# Editing a nanobody against a coral helicase domain

The target is the Helicase Helix-turn-helix domain-containing protein of Paramuricea clavata, or possibly one domain of it: MTSVKPNDVHVKGKNIQALKAPYSPNRPSPKKIEAMKIFIKQQLCSFETIARMLNVAIATAEVYTIDGYCSGAPVSYKDLALKLNLGAEDMDVIASQLQKDNDGLRIVQDALKNTYSYNQIRLVLAAMIRGEM

The starting binder is a nanobody: QVQLQESGGGLVQAGGSLRLSCAASGTIFSVFVDGWYRQAPGKQREWVAGIFDDGDTYYADFVKGRFTISRDNAKNTVFLQMNSLKPEDTAVYYCNRWGFGGFITPGPWGKGTQVTVSS

A model of the two together, with the target as the first chain:
């Protein structure tokens, strides 16, 4: 029997739901909200453009946008995958690993030999959980 | 956990209208956006429309002004007014809510409400 901290995600065999982040009731920062609105309205908008508009680092804009998708935002995972340089073959590789018995996302990343970022893995995970992939 | 119940679907002729409702009950968390999705047989679930907590609205391109999302906060209910319906709108329609704290967990999705548009 394993206790899971809020920032840890565990997988027990066939249930990828255990890898998703726990719910937090806190309202996000205004910049995070604005980033997600921009991307939802303009799905071709680059992370660089969002970063410039909000005066944040490009990596921060990426995290905000991926967090939004993971939280259920109505955006295309295929458009996000393109912006993350994640092709269909890459998504299949990540999905295959996610279906195995992983003890958290760090284990997934390690099993894939750090080929993919957390955000790339999180995108595929969220698409699978949402039933879009 | 929040429970979402979709209603208002049915069989309608092309060009007709339907109004879908999404009633929320149970434990309510901070909601950032309410959304409508649809899934036709053999196809992936796709986004249709969304409304943010500040009233901003967004629509998928295929909506082309035919649908309107709205919310009645007093009744904790979200609506989708669907006009000028086409056969390609035939699908099961689902609502969902999400906030920035993690997944809104409808998991699994609810039963949805069937919309069938005949020629």
């Amino acid at each position: 029997m394993t206790s899971v901290k809020p920032n840890d995600v565990h997988v027990k065999g066939k249930n990828i739901q255990a890898l998703k982040a726990p719910y937090s009731p806190n309202r996000p920062s205004p910049k995070k909200i604005e980033a997600m609105k921009i991307f939802i309205k303009q799905q071709l908008c680059s992370f660089e453009t969002i970063a410039r508009m909000l005066n944040v680092a490009i990596a921060t804009a990426e995290v905000y946008t991926i967090d939004g998708y993971c939280s259920g935002a109505p955006v295309s995972y295929k458009d996000l995958a393109l912006k993350l340089n994640l092709g269909a073959e890459d998504m299949d590789v990540i999905a295959s690993q996610l279906q195995k018995d992983n003890d958290g996302l760090r284990i997934v990343q390690d099993a894939l030999k750090n080929t993919y970022s957390y955000n790339q893995i999180r995108l595929v995970l969220a698409a699978m959980i949402r039933g879009e992939m | 956990q929040v429970q979402l119940q979709e209603s208002g679907g049915g069989l309608v002729q092309a060009g007709g209208s339907l109004r879908l409702s999404c009633a929320a009950s149970g434990t309510i968390f901070s909601v950032f956006v309410d959304g409508w999705y649809r899934q036709a047989p053999g196809k992936q679930r796709e986004w249709v429309a969304g409304i943010f907590d500040d009233g901003d609205t967004y629509y998928a391109d295929f909506v082309k002004g035919r649908f309107t999302i709205s919310r009645d906060n007093a009744k904790n209910t979200v609506f989708l007014q669907m006009n000028s319906l086409k056969p390609e709108d035939t699908a099961v329609y689902y609502c969902n809510r999400w906030g920035f704290g993690g997944f809104i967990t409808p998991g699994p999705w609810g039963k949805g409400t069937q919309v069938t548009v005949s020629s």

The starting site spans the target's helical I33, M36, K37, I40 and K41, the stretch from C70 to P74, and neighbours such as K20 and I129. Numbering is sequential along each chain and follows no antibody scheme. All structures and binding outcomes here are computer predictions, and none is an experimental measurement. Each mutant is built on and compared with the reference, the best design so far.

## D53->W/F103->D

In CDR2, D53 forms a salt bridge with target R27; in CDR3, F103 rests against target K20, C70, A126 and I129. Editing them to tryptophan and aspartate is predicted to be roughly binding-neutral, and the reference stays. The pose shifts, W53 meets target I33, and D103 only grazes the surface. New packing may offset what is lost.

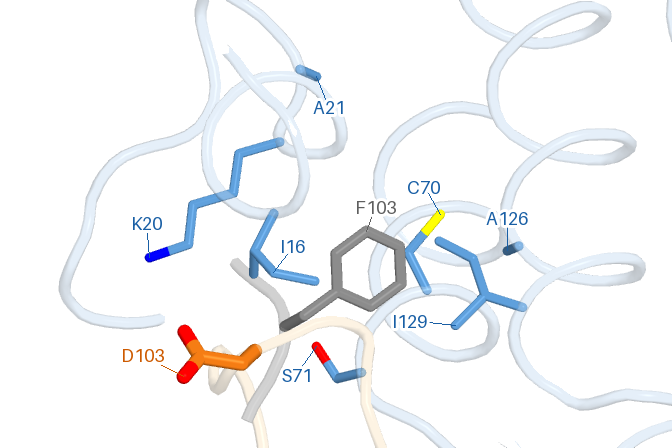
F103->D near target K20, C70 and I129, with the old side chain gray, the new one orange and target residues blue. Each close-up shows one of several predicted models, with close polar atoms joined by dashes; some don't hold up in repeat predictions, and the text doesn't count them.

## P106->I

CDR3 residue P106 has no lasting target contact. With isoleucine there, the modelled interface binds better, and this mutant becomes the reference. I106 packs against target R130, and in the shifted pose framework residues Y37, Q44 and R45 engage the target's C-terminal end, although D53 and D54 lose their salt bridges. Replacing proline probably helps both by freeing the backbone and by offering a longer nonpolar side chain.

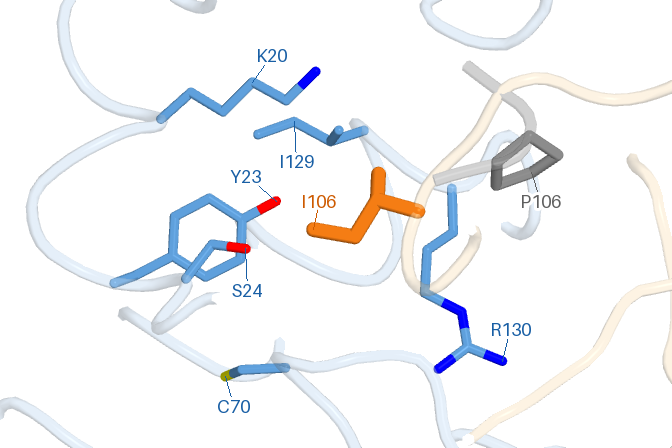
P106->I near target C70, I129 and R130, with the old binder laid onto the new pose.

## F29->S/F103->P/T105->G/I106->P

F29 in CDR1 makes no steady contact. In CDR3, F103 and T105 brush target N26 and S71 respectively, while I106 lies against R130. Given these edits, the binder is predicted to bind worse, so the reference stays. P103 reaches target N7, but P106 scarcely meets R130, and framework Y37 and Q44 lose contacts. Restoring proline plausibly undoes the earlier gain, though the other edits may contribute.

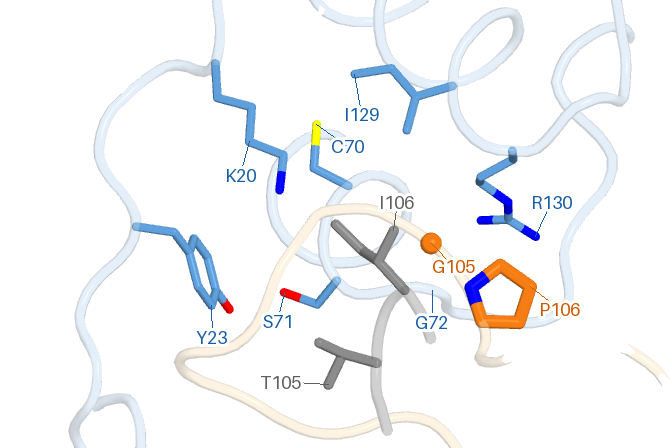
I106->P and T105->G near target C70, S71 and R130.

## V33->N/T105->V

V33 in CDR1 packs against target P74, and T105 in CDR3 skims S71. Between the reference and this mutant, the better predicted binder is the mutant, which is carried forward. As the pose shifts, N33 meets target I33, V105 meets Y23, and binder D54 regains its salt bridge to K37. Trading a hydroxyl for a methyl may suit the target's aromatic ring, but neither edit is tested alone.

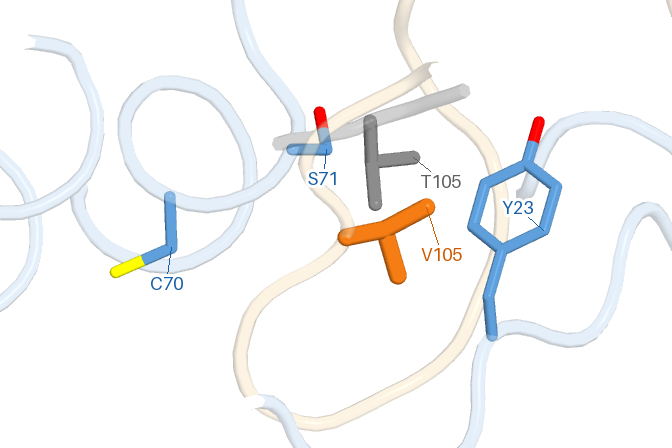
T105->V near target Y23, C70 and S71, with the old binder laid onto the new pose.

## F52->D/G101->D

F52 in CDR2 leans on target K37, while G101 in CDR3 lightly touches R27 and K32. Predicted binding with aspartate at both is far weaker, and the edits are dropped. No reliable pose emerges. Although these target neighbours are positively charged, added negative charge apparently cannot replace the ring's packing, glycine's flexibility, or both.

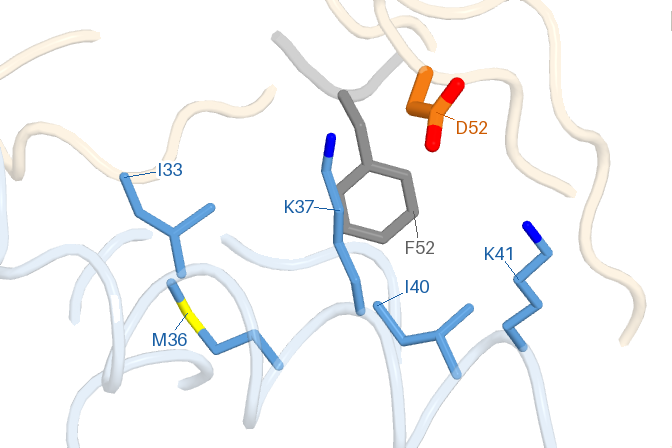
F52->D near target M36, K37, I40 and K41.

## G102->P

G102 in CDR3 sits at the fringe of target S3 and K32. Swapping in proline is expected to leave a much weaker binder, so the reference stands. P102 only grazes target S24, and the shifted binder loses CDR1 contacts and R45's backbone hydrogen bond to target G131. Since glycine itself touches so little, the loop probably needs a backbone shape that proline forbids.

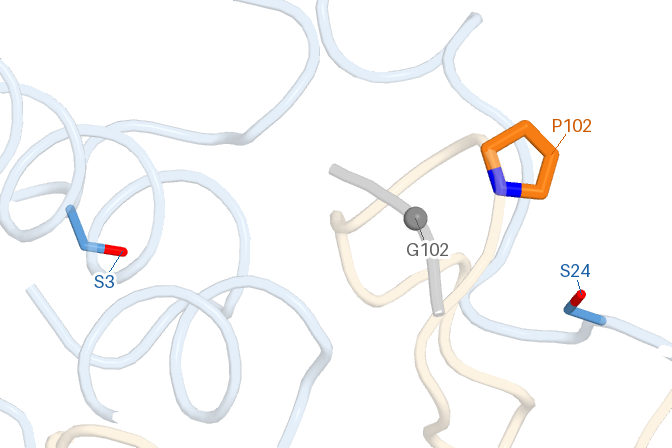
G102->P near target S3 and S24.

## W98->Y

W98 in CDR3 spans target I33, M36, G72, A73 and P74. Tyrosine here is a large predicted loss for binding and is discarded. Y98 retains only G72 and A73, and the pose shifts, breaking binder Y37's hydrogen bond to G72. The smaller ring seems unable to bridge the target's helix and loop as the indole does.

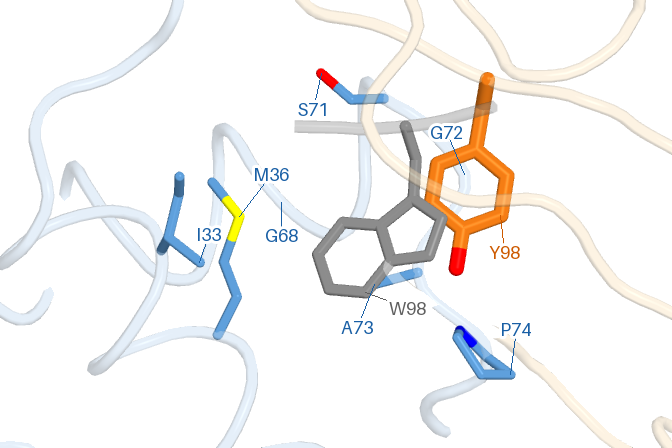
W98->Y near target I33, M36, G72, A73 and P74.

## G35->N/T57->G/G99->A/F103->I

G35 in CDR1 brushes target P74, and T57 in CDR2 hydrogen-bonds through its backbone to K41. In CDR3, G99's backbone bonds to target S29 and S71, while F103 contacts V9, L105 and R122. This mutant's modelled interface binds far worse, and the reference stays. The binder docks differently, without those hydrogen bonds and with I103 on target K20. Altered backbone preferences may be responsible, but no edit is isolated.

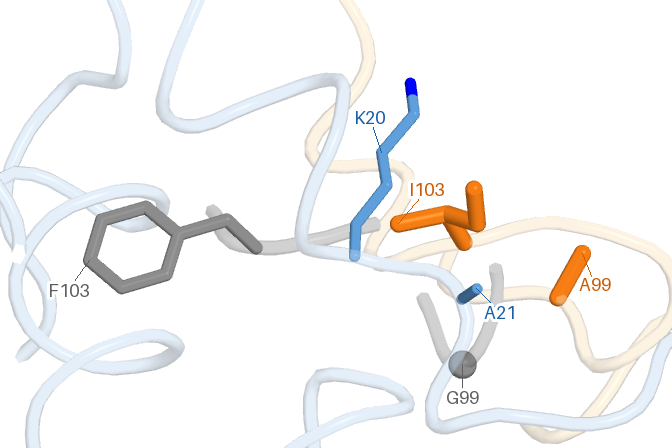
F103->I and G99->A near target K20 and A21, with the old binder laid onto the new pose.

## D34->T

D34 in CDR1 makes only glancing contact with target P74. Given threonine, the binder is expected to bind about as well, and the reference is retained. T34 holds no steady contact, suggesting that this position contributes little directly.

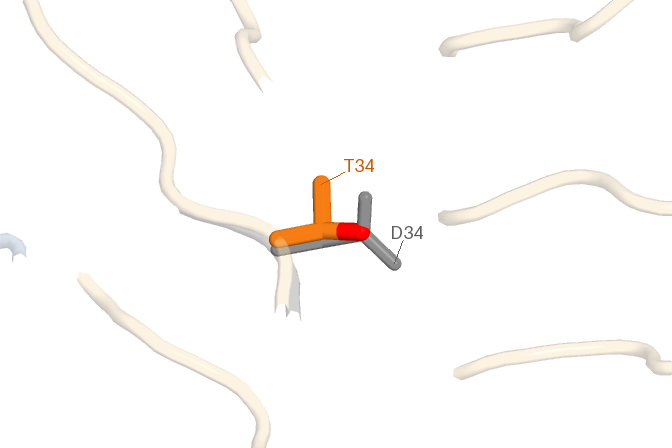
D34->T, with no target residue close enough to be drawn.

## Y58->L/G102->N

Y58 in CDR2 packs against target I40 and P74 and hydrogen-bonds to the P74 backbone; G102 in CDR3 is peripheral. Of the two designs, the reference is by far the better predicted binder and remains. The mutant adopts another pose, with L58 on target K37 and I40, and N102 bonded to R122. Leucine lacks tyrosine's hydroxyl, and losing glycine may again disturb the loop.

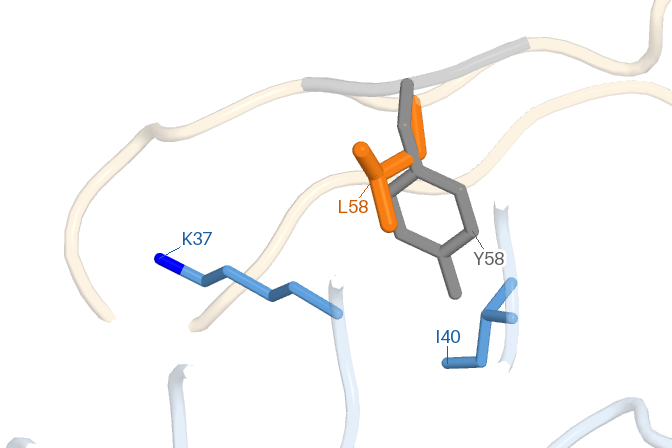
Y58->L near target K37 and I40, with the old binder laid onto the new pose.

## F29->P/F52->Y/D54->L/R97->V

F29 in CDR1 contacts target R27. In CDR2, F52 packs against target K37 and D54 pairs with its charge, while R97 in CDR3 skims S71. Computed binding after these edits is far weaker, and none is kept. The complex has no dependable pose. Removing the salt bridge is one possible cause among several.

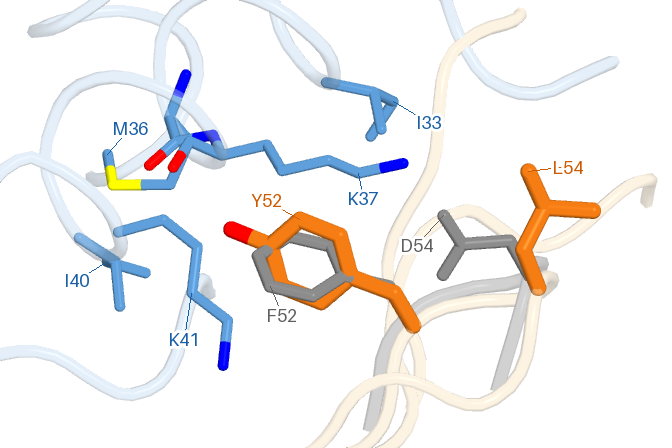
F52->Y and D54->L near target K37, I40 and K41, with the mutant laid onto the earlier design's pose.

## F100->E/F103->N/I104->V/G107->N

All these positions lie in CDR3. F100 contacts target Y23, P25 and N26; F103 contacts V9, L105 and R122; I104 contacts C70, L125, A126 and I129; and G107 brushes Y23. Swapping in the new residues is predicted to leave a stronger binder, which becomes the reference. E100, N103 and N107 touch little or nothing, but the pose shifts: V104 meets target K20 and D67, V105 meets L19, and I106 forms a backbone hydrogen bond with C70. Shedding bulky rings may let the loop settle better, though the credit belongs to the set.

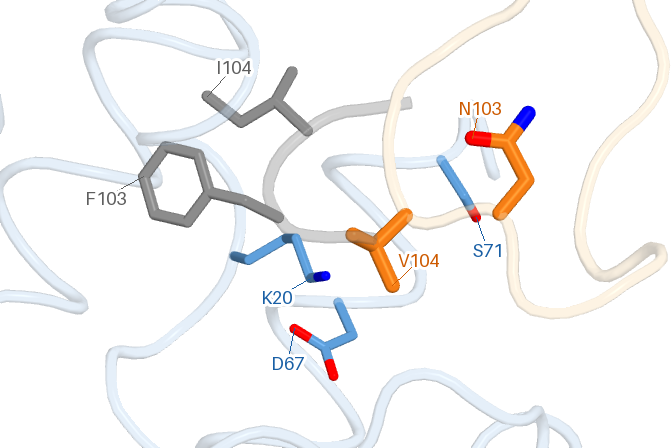
I104->V and F103->N near target K20, D67 and S71, with the old binder laid onto the new pose.

## G35->I/G102->I

G35 in CDR1 just reaches target P74, and G102 in CDR3 has no steady partner. Isoleucine at both is a large predicted loss for binding, leaving the reference unchanged. I35 packs against target P74, but binder Y37 loses its packing there and Y58 its hydrogen bond. The added bulk may crowd them out, or position 102 may again need glycine.

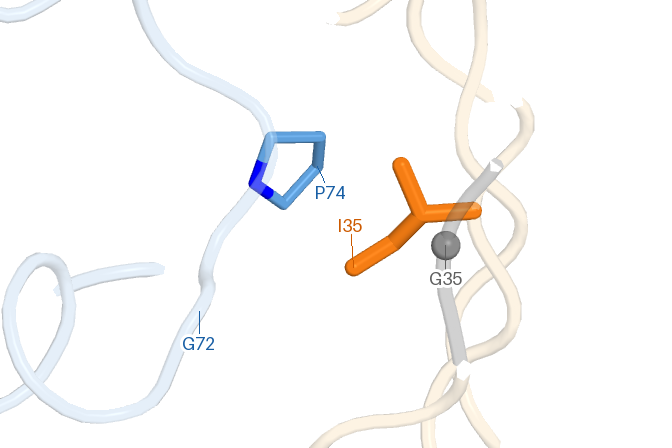
G35->I near target G72 and P74.

## V105->L

V105 in CDR3 rests on target I16 and L19. With leucine, the modelled interface binds much the same, and valine is retained. L105 contacts only I16, so this nonpolar patch appears to accept either side chain without rewarding extra length.

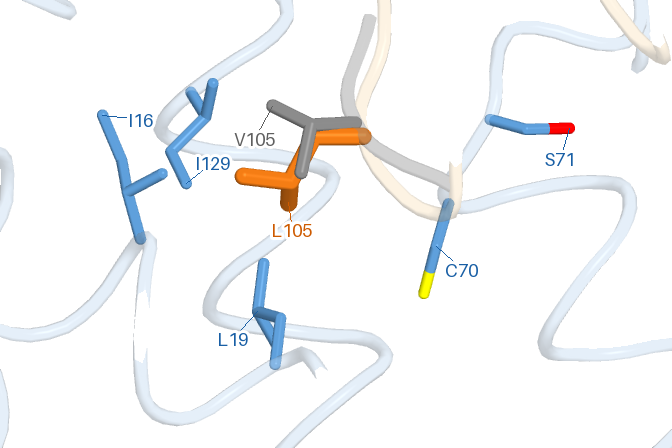
V105->L near target I16 and L19.

## Y58->E/G101->R/N103->S/I106->L

Y58 in CDR2 holds target I40 and P74. In CDR3, G101 is free, N103 grazes target S71, and I106 bonds to the C70 backbone while packing against S71, G72 and R130. Given these edits, the binder is predicted to bind far worse, so the reference stays. No convincing pose is found. Two well-connected residues change together, and either could account for the loss.

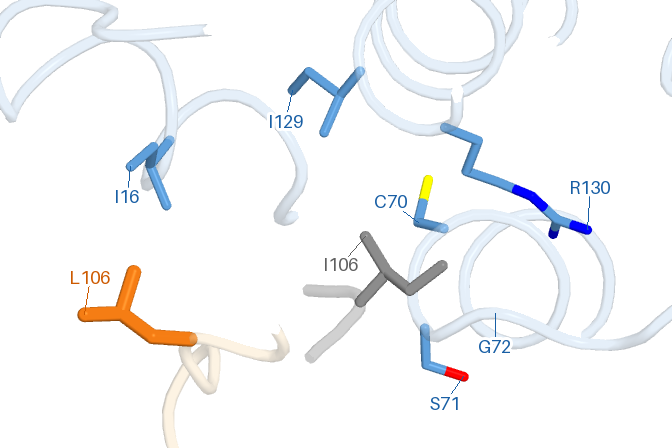
I106->L near target C70, S71 and R130, with the mutant laid onto the earlier design's pose.

## D34->Y/D54->W/G99->I/I106->Y

D34 in CDR1 skims target P74, and D54 in CDR2 pairs with K37. In CDR3, G99 brushes target I33 and S71, while I106 sits against C70, S71, G72 and R130. The reference is by far the better predicted binder and is kept. The mutant's placement is uncertain; every edit adds bulk, so crowding is plausible, as is the missing salt bridge.

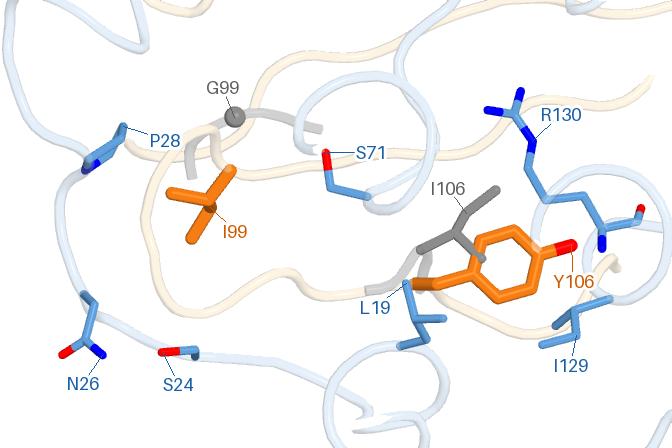
I106->Y and G99->I near target S71, I129 and R130.

## The final design and what the target favors

The best design carries V33->N/F100->E/F103->N/I104->V/T105->V/P106->I/G107->N and is predicted, with a confident interface, to bind far better than the start: QVQLQESGGGLVQAGGSLRLSCAASGTIFSVFNDGWYRQAPGKQREWVAGIFDDGDTYYADFVKGRFTISRDNAKNTVFLQMNSLKPEDTAVYYCNRWGEGGNVVINPWGKGTQVTVSS

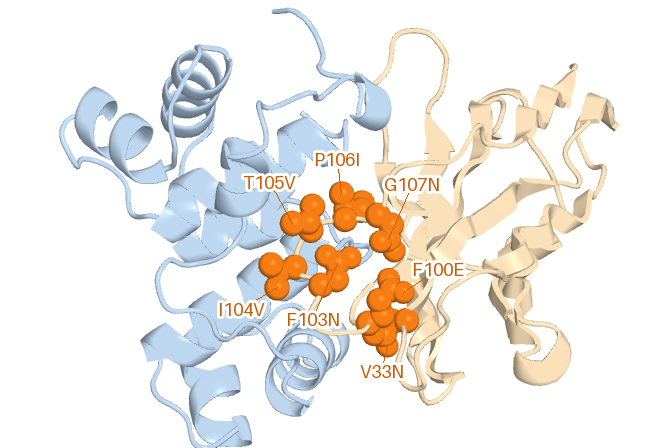
The whole final complex, with the target pale blue, the binder pale orange and side chains that differ from the start as orange spheres.

The predictions favor tryptophan at binder position 98, bridging target M36 and the G72–P74 loop, and isoleucine over proline at 106, against R130. Both preferences rest on single edits. Position 105 accepts valine or leucine beside target I16, and V104 packs against K20 and D67.

With less certainty, since these positions change only in combinations or not at all, the models favor aromatic F52 and Y58 over target I40, and acidic D54 and D56 opposite K37 and K41. Framework Y37 and W47 cover target P74, while Q44, R45 and W109 engage the target's chain ends.

The changes to avoid are shrinking W98, stripping the CDR2 rings or the charge at 54, and replacing glycines, especially G102 and possibly G35. In these predictions, a residue that hardly touches the target may still position those that do.